Nanobody design against a bacterial replication protein

The target is a bacterial replication protein, possibly just one domain of it: MAHAFGRYRNVFLSSAELAELQTELPSLWEHYIERLSEYMESSGKGYKNHVATIRRWANADKKKEEPPARNRDYSVEEGETI

The starting nanobody, numbered sequentially along its chain: EVQLVESGGGLVQPGGSLRLSCAASGRTFNTIFMGWYRQAPGKGRELVAGIATVGGNTGYADSVKGRFTISRDNAKNTLYLQMNSLRPEDTAVYYCAFEKLRGGRTIPSSPDYWGQGTLVTVSS

Predicted complex (target, then binder):
């Protein structure tokens, strides 16, 4: 069953997708839902697949936390698609 | 206080189309989300389609993607659901619901306002 999540009710996830995010990101799933909700509200941008976007953002953040070269934050890897 | 009135339900053959309307009246100015829910006998209510007020993002249950289209007319305070390629499993009471901004949490609570519902029956 799909539901509208986030402060602005603009992040659409099925019950299965929510459960998957809670398992994959047990301390951060709320954070990413809200980050996507606020970003879409403020920017006017949208995404066709919200769970995939959250996963991509979480993966990009994990790469930023690894001990790598500075300037590892690639906008292309975090980029939006319309 | 918001009042919601659904219309457009009825009996239709499989493969047919219906357009549901939801006329809203009252103090609608702080609504953040509008949606169509349905409830089949013996089941819980499920979100079928929703539209966020700002930005216009829409979402659909997987079972209706490509067949149903949610839209709104702000001048008339009316929410629509165009239902095409209807199937027997779409048979349900369809409800319009509005949610107001409340400084909310990530996980939605129940919508604040509900209509009385309109019955859609898809049957030969």
């Amino acid at each position: 069953m799909a539901h509208a999540f986030g402060r602005y009710r603009n992040v659409f996830l099925s019950s299965a997708e929510l459960a998957e995010l809670q398992t994959e990101l047990p301390s951060l799933w709320e954070h990413y839902i809200e980050r996507l909700s606020e970003y879409m509200e403020s920017s006017g941008k949208g995404y066709k697949n919200h769970v995939a976007t959250i996963r991509r953002w979480a993966n990009a953040d994990k790469k930023k936390e690894e001990p790598p070269a500075r300037n590892r934050d690639y906008s292309v890897e975090e980029g939006e698609t319309i | 206080e918001v009042q919601l009135v659904e219309s457009g339900g009825g009996l239709v053959q499989p493969g047919g189309s219906l357009r549901l309307s939801c006329a809203a009246s009252g103090r609608t100015f702080n609504t953040i989300f509008m949606g169509w829910y349905r409830q089949a006998p013996g089941k819980g209510r499920e979100l079928v389609a929703g539209i966020a007020t700002v930005g216009g993002n829409t979402g659909y249950a997987d079972s209706v993607k490509g067949r149903f289209t949610i839209s709104r007319d702000n001048a008339k305070n009316t929410l629509y659901l165009q239902m095409n390629s209807l199937r027997p499993e779409d048979t349900a009471v369809y409800y319009c619901a509005f949610e107001k901004l409340r400084g909310g949490r990530t996980i939605p609570s129940s919508p604040d306002y509900w209509g009385q519902g309109t019955l859609v029956t898809v049957s030969s």

All structures here are computed models, and every binding outcome is a prediction drawn from them, not a measurement.

The first round makes R105D in the binder's CDR3, where Arg105 forms a backbone hydrogen bond with target Arg9. With this replacement, the binder is predicted to bind more readily, and the variant becomes the reference. Asp105 keeps the bond, so the gain may come from removing a positive charge near the target's arginine.

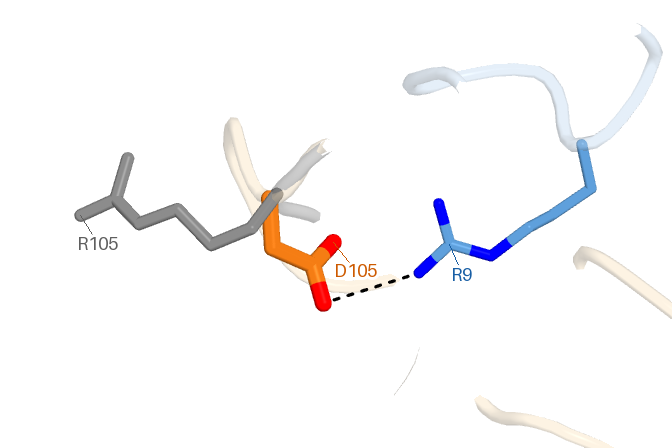
R105D beside target Arg9, with the old side chain gray, the new one orange and the target blue. Only one of the repeated predictions is pictured each time, with dashes for its possible hydrogen bonds; only those that persist from model to model count as bonds in the text.

Next, T58Y and G59I change two CDR2 residues that only graze target Phe12. The pair is predicted to strongly disfavor complex formation. No reliable pose emerges; the added bulk may not fit, though neither replacement can be blamed individually.

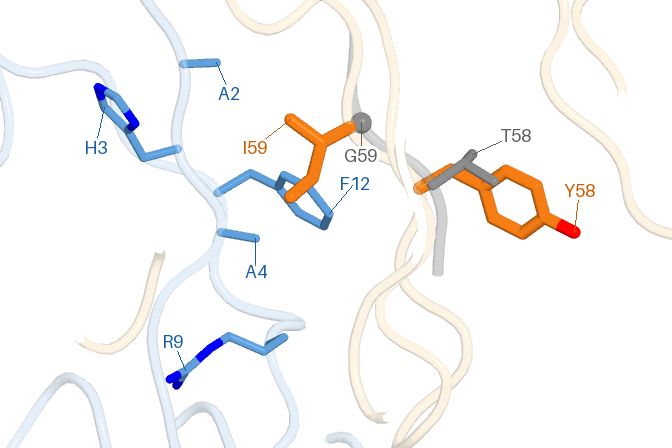
T58Y and G59I overlaid on the earlier pose, near target Ala4, Arg9 and Phe12.

T106W replaces a CDR3 threonine that hydrogen-bonds backbone to backbone with target Gly6, bonds to Glu30 and Glu34, and rests against both glutamates and Ile33. Were the binder to take it on, the expected result would be a large loss of binding. The model finds no settled pose, plausibly because tryptophan is too big and lacks threonine's hydroxyl.

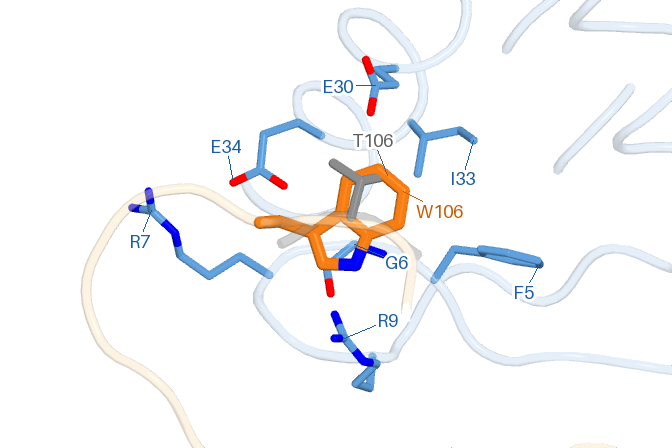
T106W with target Gly6, Glu30, Ile33 and Glu34.

D105L changes the aspartate whose backbone bonds to target Arg9. Carrying leucine, the binder is predicted to bind less readily. Its placement becomes uncertain, and a hydrophobic side chain may suit this loop position less well than aspartate.

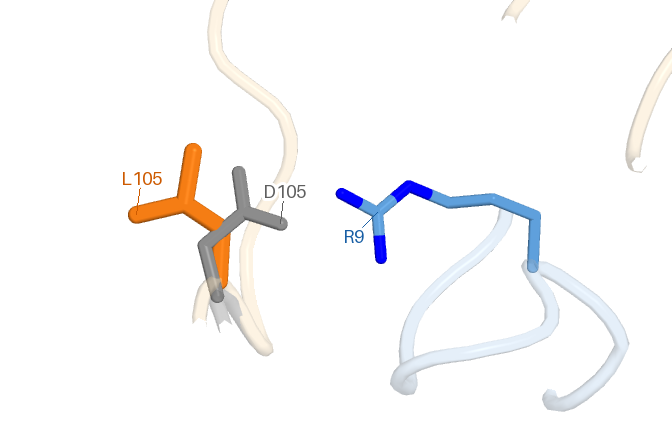
D105L beside target Arg9.

T106G removes the side chain lying against target Glu30, Ile33 and Glu34. This likely disfavors complex formation. No dependable pose remains. Since tryptophan also loses ground, the site appears to need threonine's combination of modest size and hydrogen bonding.

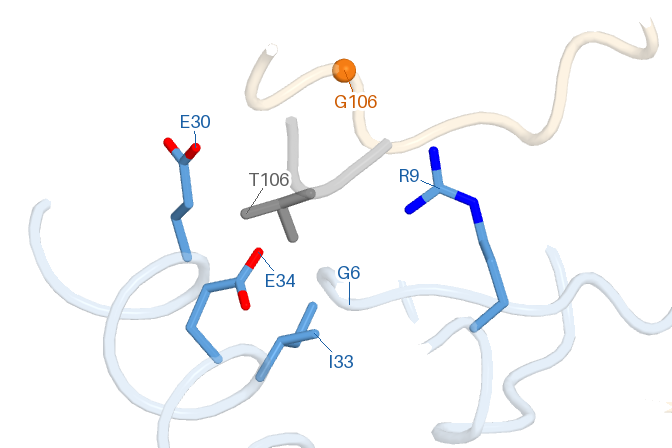
T106G overlaid on the earlier pose, near target Glu30, Ile33 and Glu34.

E99Y and S109G come together in CDR3, where Glu99 forms a salt bridge with target Arg9 and Ser109 has no consistent contact. Adopting both is predicted to improve binding, and they join Asp105 in the reference. Tyr99 lies against Arg9, and Gly109 just brushes it. Binder Leu101 now reaches target Tyr8, while binder Asn57 leaves target Asn10. An aromatic ring against arginine may make up for the salt bridge, but glycine could also help by letting the loop adjust.

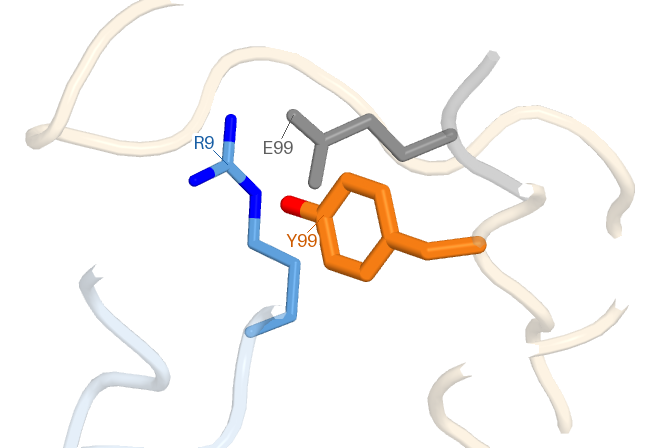
E99Y beside target Arg9.

The next round pairs I107L with P108E in CDR3. Ile107 sits against target Phe5 and Trp29, and Pro108 against Ala4, Phe5 and Arg9. So modified, the binder is predicted to bind far less readily. The pose is unresolved. Reshaping one hydrophobic contact and swapping a rigid ring for a charge could each contribute.

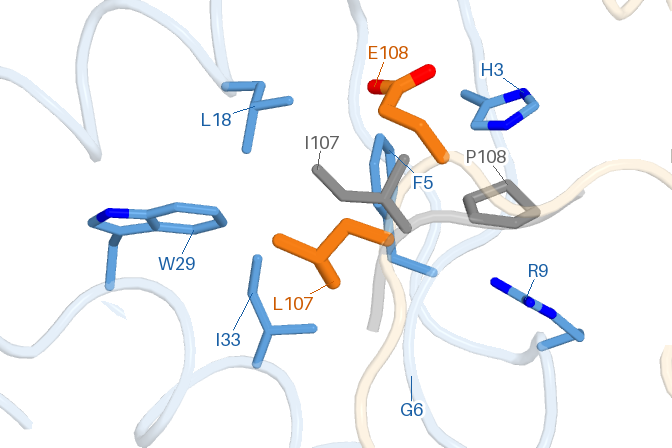
I107L and P108E with target residues including Phe5, Arg9 and Trp29.

I107V shortens the isoleucine facing target Phe5 and Trp29 by one carbon. The prediction is that it disfavors complex formation. Valine still touches both aromatic residues but presumably fills the space less completely.

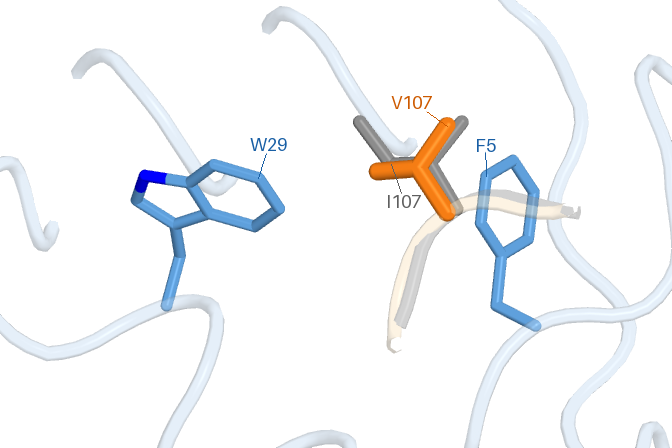
I107V with target Phe5 and Trp29.

N57R alters a CDR2 asparagine that, in the current reference, contacts target Phe12 and His50 and hydrogen-bonds to the backbone of Tyr47. With arginine there, a large loss of binding would be expected. The model cannot place the variant reliably, perhaps because the long, charged side chain overruns the space.

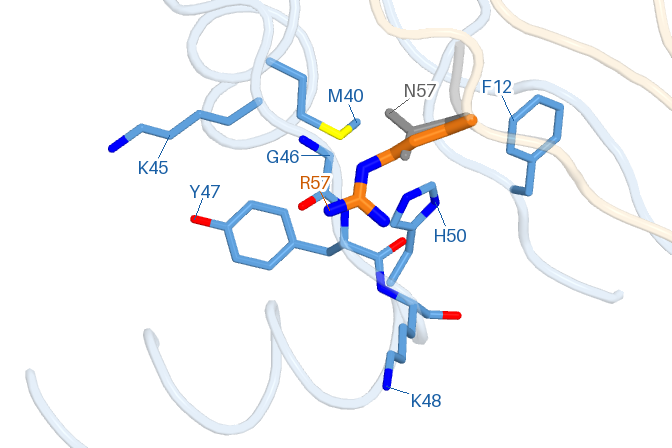
N57R overlaid on the earlier pose, near target Phe12, Tyr47 and His50.

N57H puts a ring at the same position, beside target Phe12, Tyr47 and His50. The binder is now predicted to bind much less readily. Again no clear pose results, suggesting that both replacements are too bulky for a spot that accepts a compact amide.

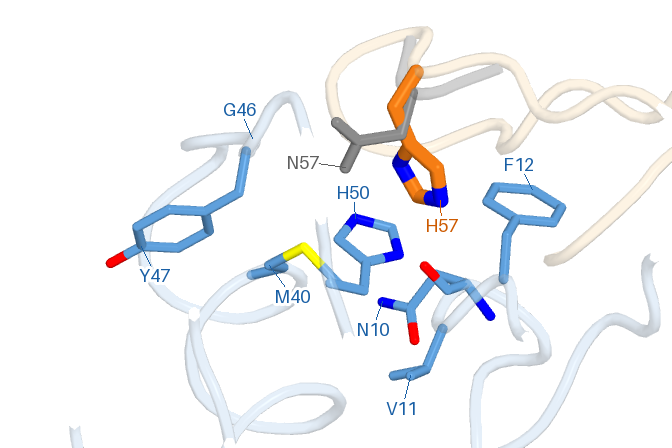
N57H overlaid on the earlier pose, near target Phe12, Tyr47 and His50.

Y99E restores the glutamate in place of the tyrosine against target Arg9, while I107G strips the side chain from between target Phe5 and Trp29. Together they likely disfavor complex formation by a wide margin. The pose is undetermined. Losing the hydrophobic contact is a plausible cause, given the valine result, but this round does not isolate it.

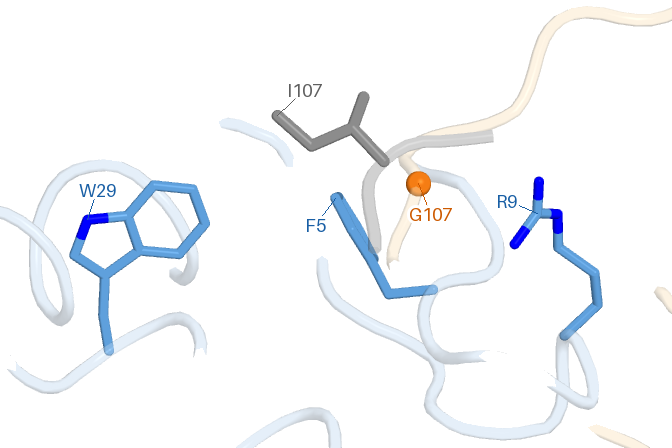
I107G with target Phe5, Arg9 and Trp29.

D105G removes the side chain from the residue whose backbone bonds to target Arg9. Were the binder to adopt it, the model would expect improved binding, so this variant becomes the reference. The bond survives, showing that it needs no side chain. Glycine and aspartate both accommodate tight turns, which might explain why they fare better here than arginine or leucine appears to.

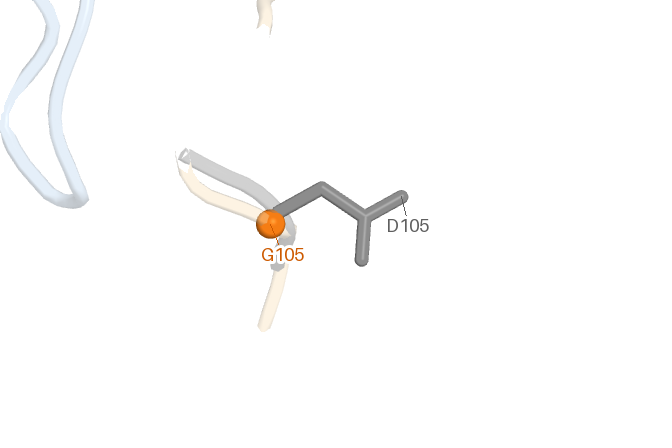
D105G, with no target residue close enough to be drawn.

L101S and I107L alter the CDR3 leucine against target Tyr8 and the isoleucine against target Phe5 and Trp29. With both, the binder is predicted to bind far less readily. Ser101 makes no lasting contact, while Leu107 keeps both aromatic partners and adds a backbone hydrogen bond to Arg9. Binder Pro108 loses Arg9, and binder Asn57 gains target His50. The lost packing may outweigh these gains, though the two replacements cannot be separated.

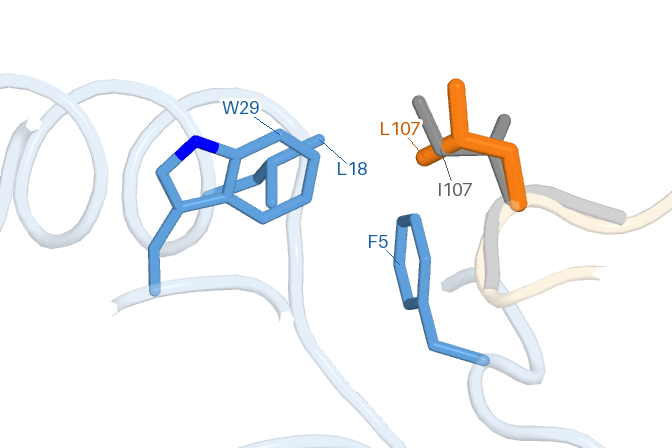
I107L with target Phe5, Leu18 and Trp29.

F33S replaces the CDR1 ring that covers target Ala4, Arg9 and Phe12. It is expected to disfavor complex formation. Serine still touches Arg9 and hydrogen-bonds to its backbone, but that apparently does not repay the nonpolar contact lost with Ala4 and Phe12.

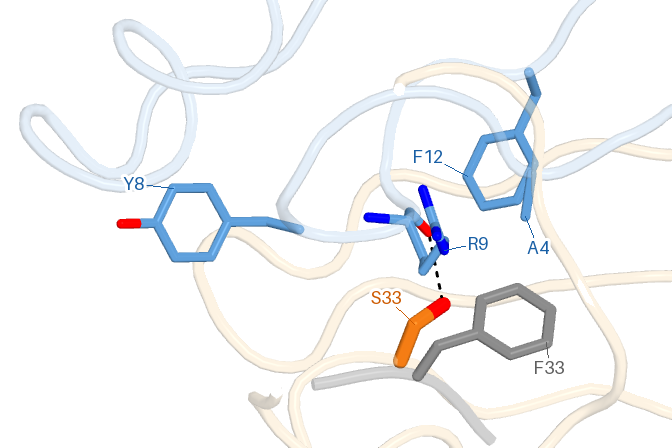
F33S with target Ala4, Tyr8, Arg9 and Phe12.

I107W offers an aromatic residue in place of the isoleucine against target Phe5 and Trp29. Taking it on would bring a large predicted loss of binding. No credible pose is found. With valine seemingly too small and tryptophan too large, this site probably selects for a close fit.

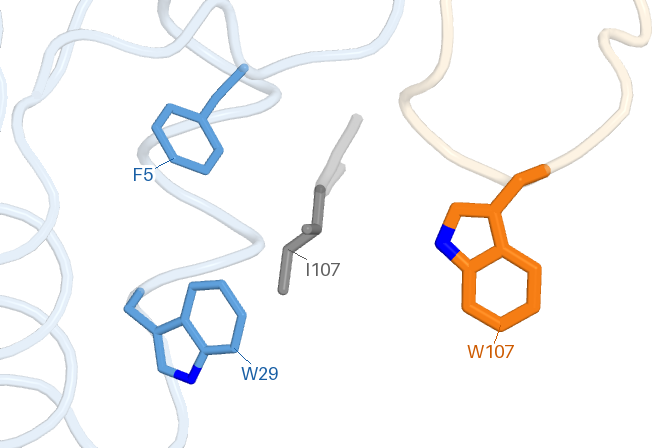
I107W overlaid on the earlier pose, near target Phe5 and Trp29.

V54I and Y99V change the CDR2 valine against target Glu41 and the CDR3 tyrosine against target Arg9. The resulting binder is predicted to bind much less readily. The pose shifts, with Ile54 still on Glu41 and Val99 scarcely reaching Arg9. Valine may be too short to do what glutamate and tyrosine do there, although Ile54 could share the blame.

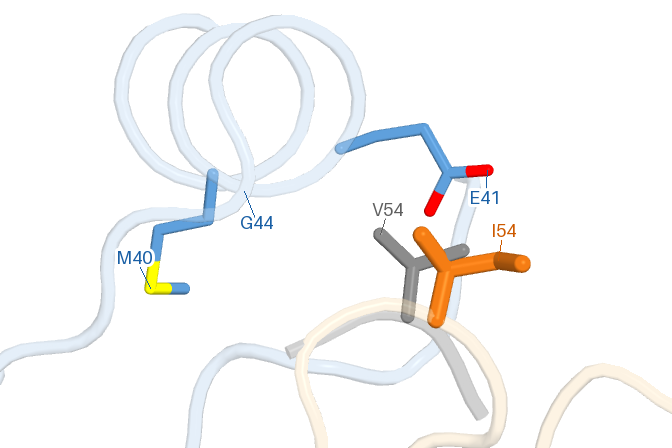
V54I with target Met40, Glu41 and Gly44.

L101I and P108L alter the leucine against target Tyr8 and the proline against target His3, Ala4, Phe5 and Arg9. The combination likely weighs heavily against complex formation. The model settles on no pose. Both positions stay hydrophobic, so side-chain shape or proline's backbone constraint may be what is missing.

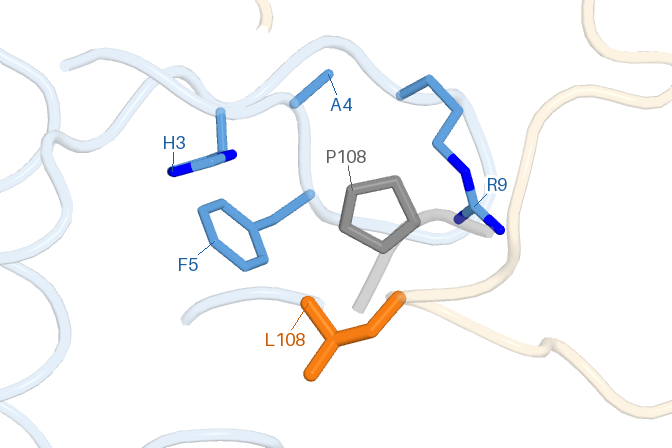
P108L with target His3, Ala4, Phe5 and Arg9.

G55T adds a side chain to a CDR2 glycine that lightly touches target Gly44. Were the binder to carry it, binding would be expected to fall sharply. No reliable pose results. So faint a contact does not explain the loss; the loop may need glycine's backbone freedom or lack room for threonine.

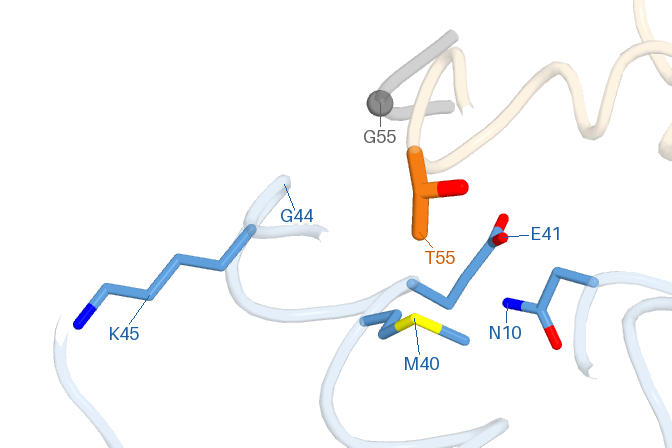
G55T overlaid on the earlier pose, near target Glu41, Gly44 and Lys45.

The best design overall carries E99Y, R105G and S109G relative to the start. It is predicted to bind far better than the starting nanobody, with moderate confidence in the modeled interface.

Its sequence is: EVQLVESGGGLVQPGGSLRLSCAASGRTFNTIFMGWYRQAPGKGRELVAGIATVGGNTGYADSVKGRFTISRDNAKNTLYLQMNSLRPEDTAVYYCAFYKLRGGGTIPGSPDYWGQGTLVTVSS

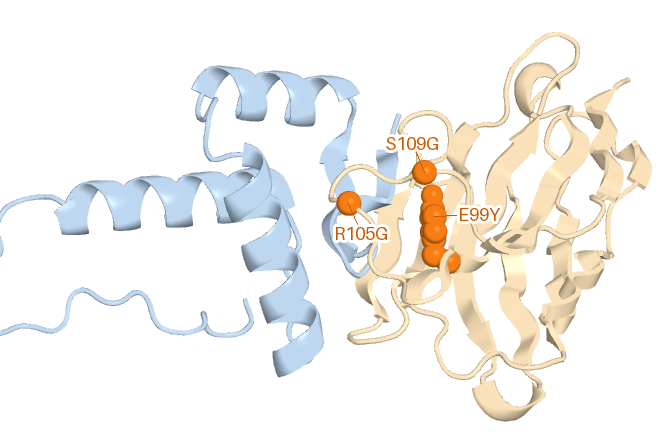
The final complex, with the target pale blue, the binder pale orange and the changed side chains as orange spheres.

The predictions favor a binder that surrounds target Arg9 and covers the nearby nonpolar surface. In CDR3, that means a small hydroxyl-bearing Thr106 for target Glu30 and Glu34, a closely fitting Ile107 for Phe5 and Trp29, and glycine at 105, where the backbone makes the bond. Tyr99 against Arg9 is favored together with Gly109. Binder Pro108, along target His3 to Phe5, and Leu101, against target Tyr8, are worth keeping, though they were only tested in pairs. CDR1 benefits from the large nonpolar ring of Phe33, and CDR2 is best left compact at Gly55 and Asn57. The models discourage adding bulk in CDR2, resizing positions 106 or 107, placing leucine at 105, and trading hydrophobic coverage for a single hydrogen bond.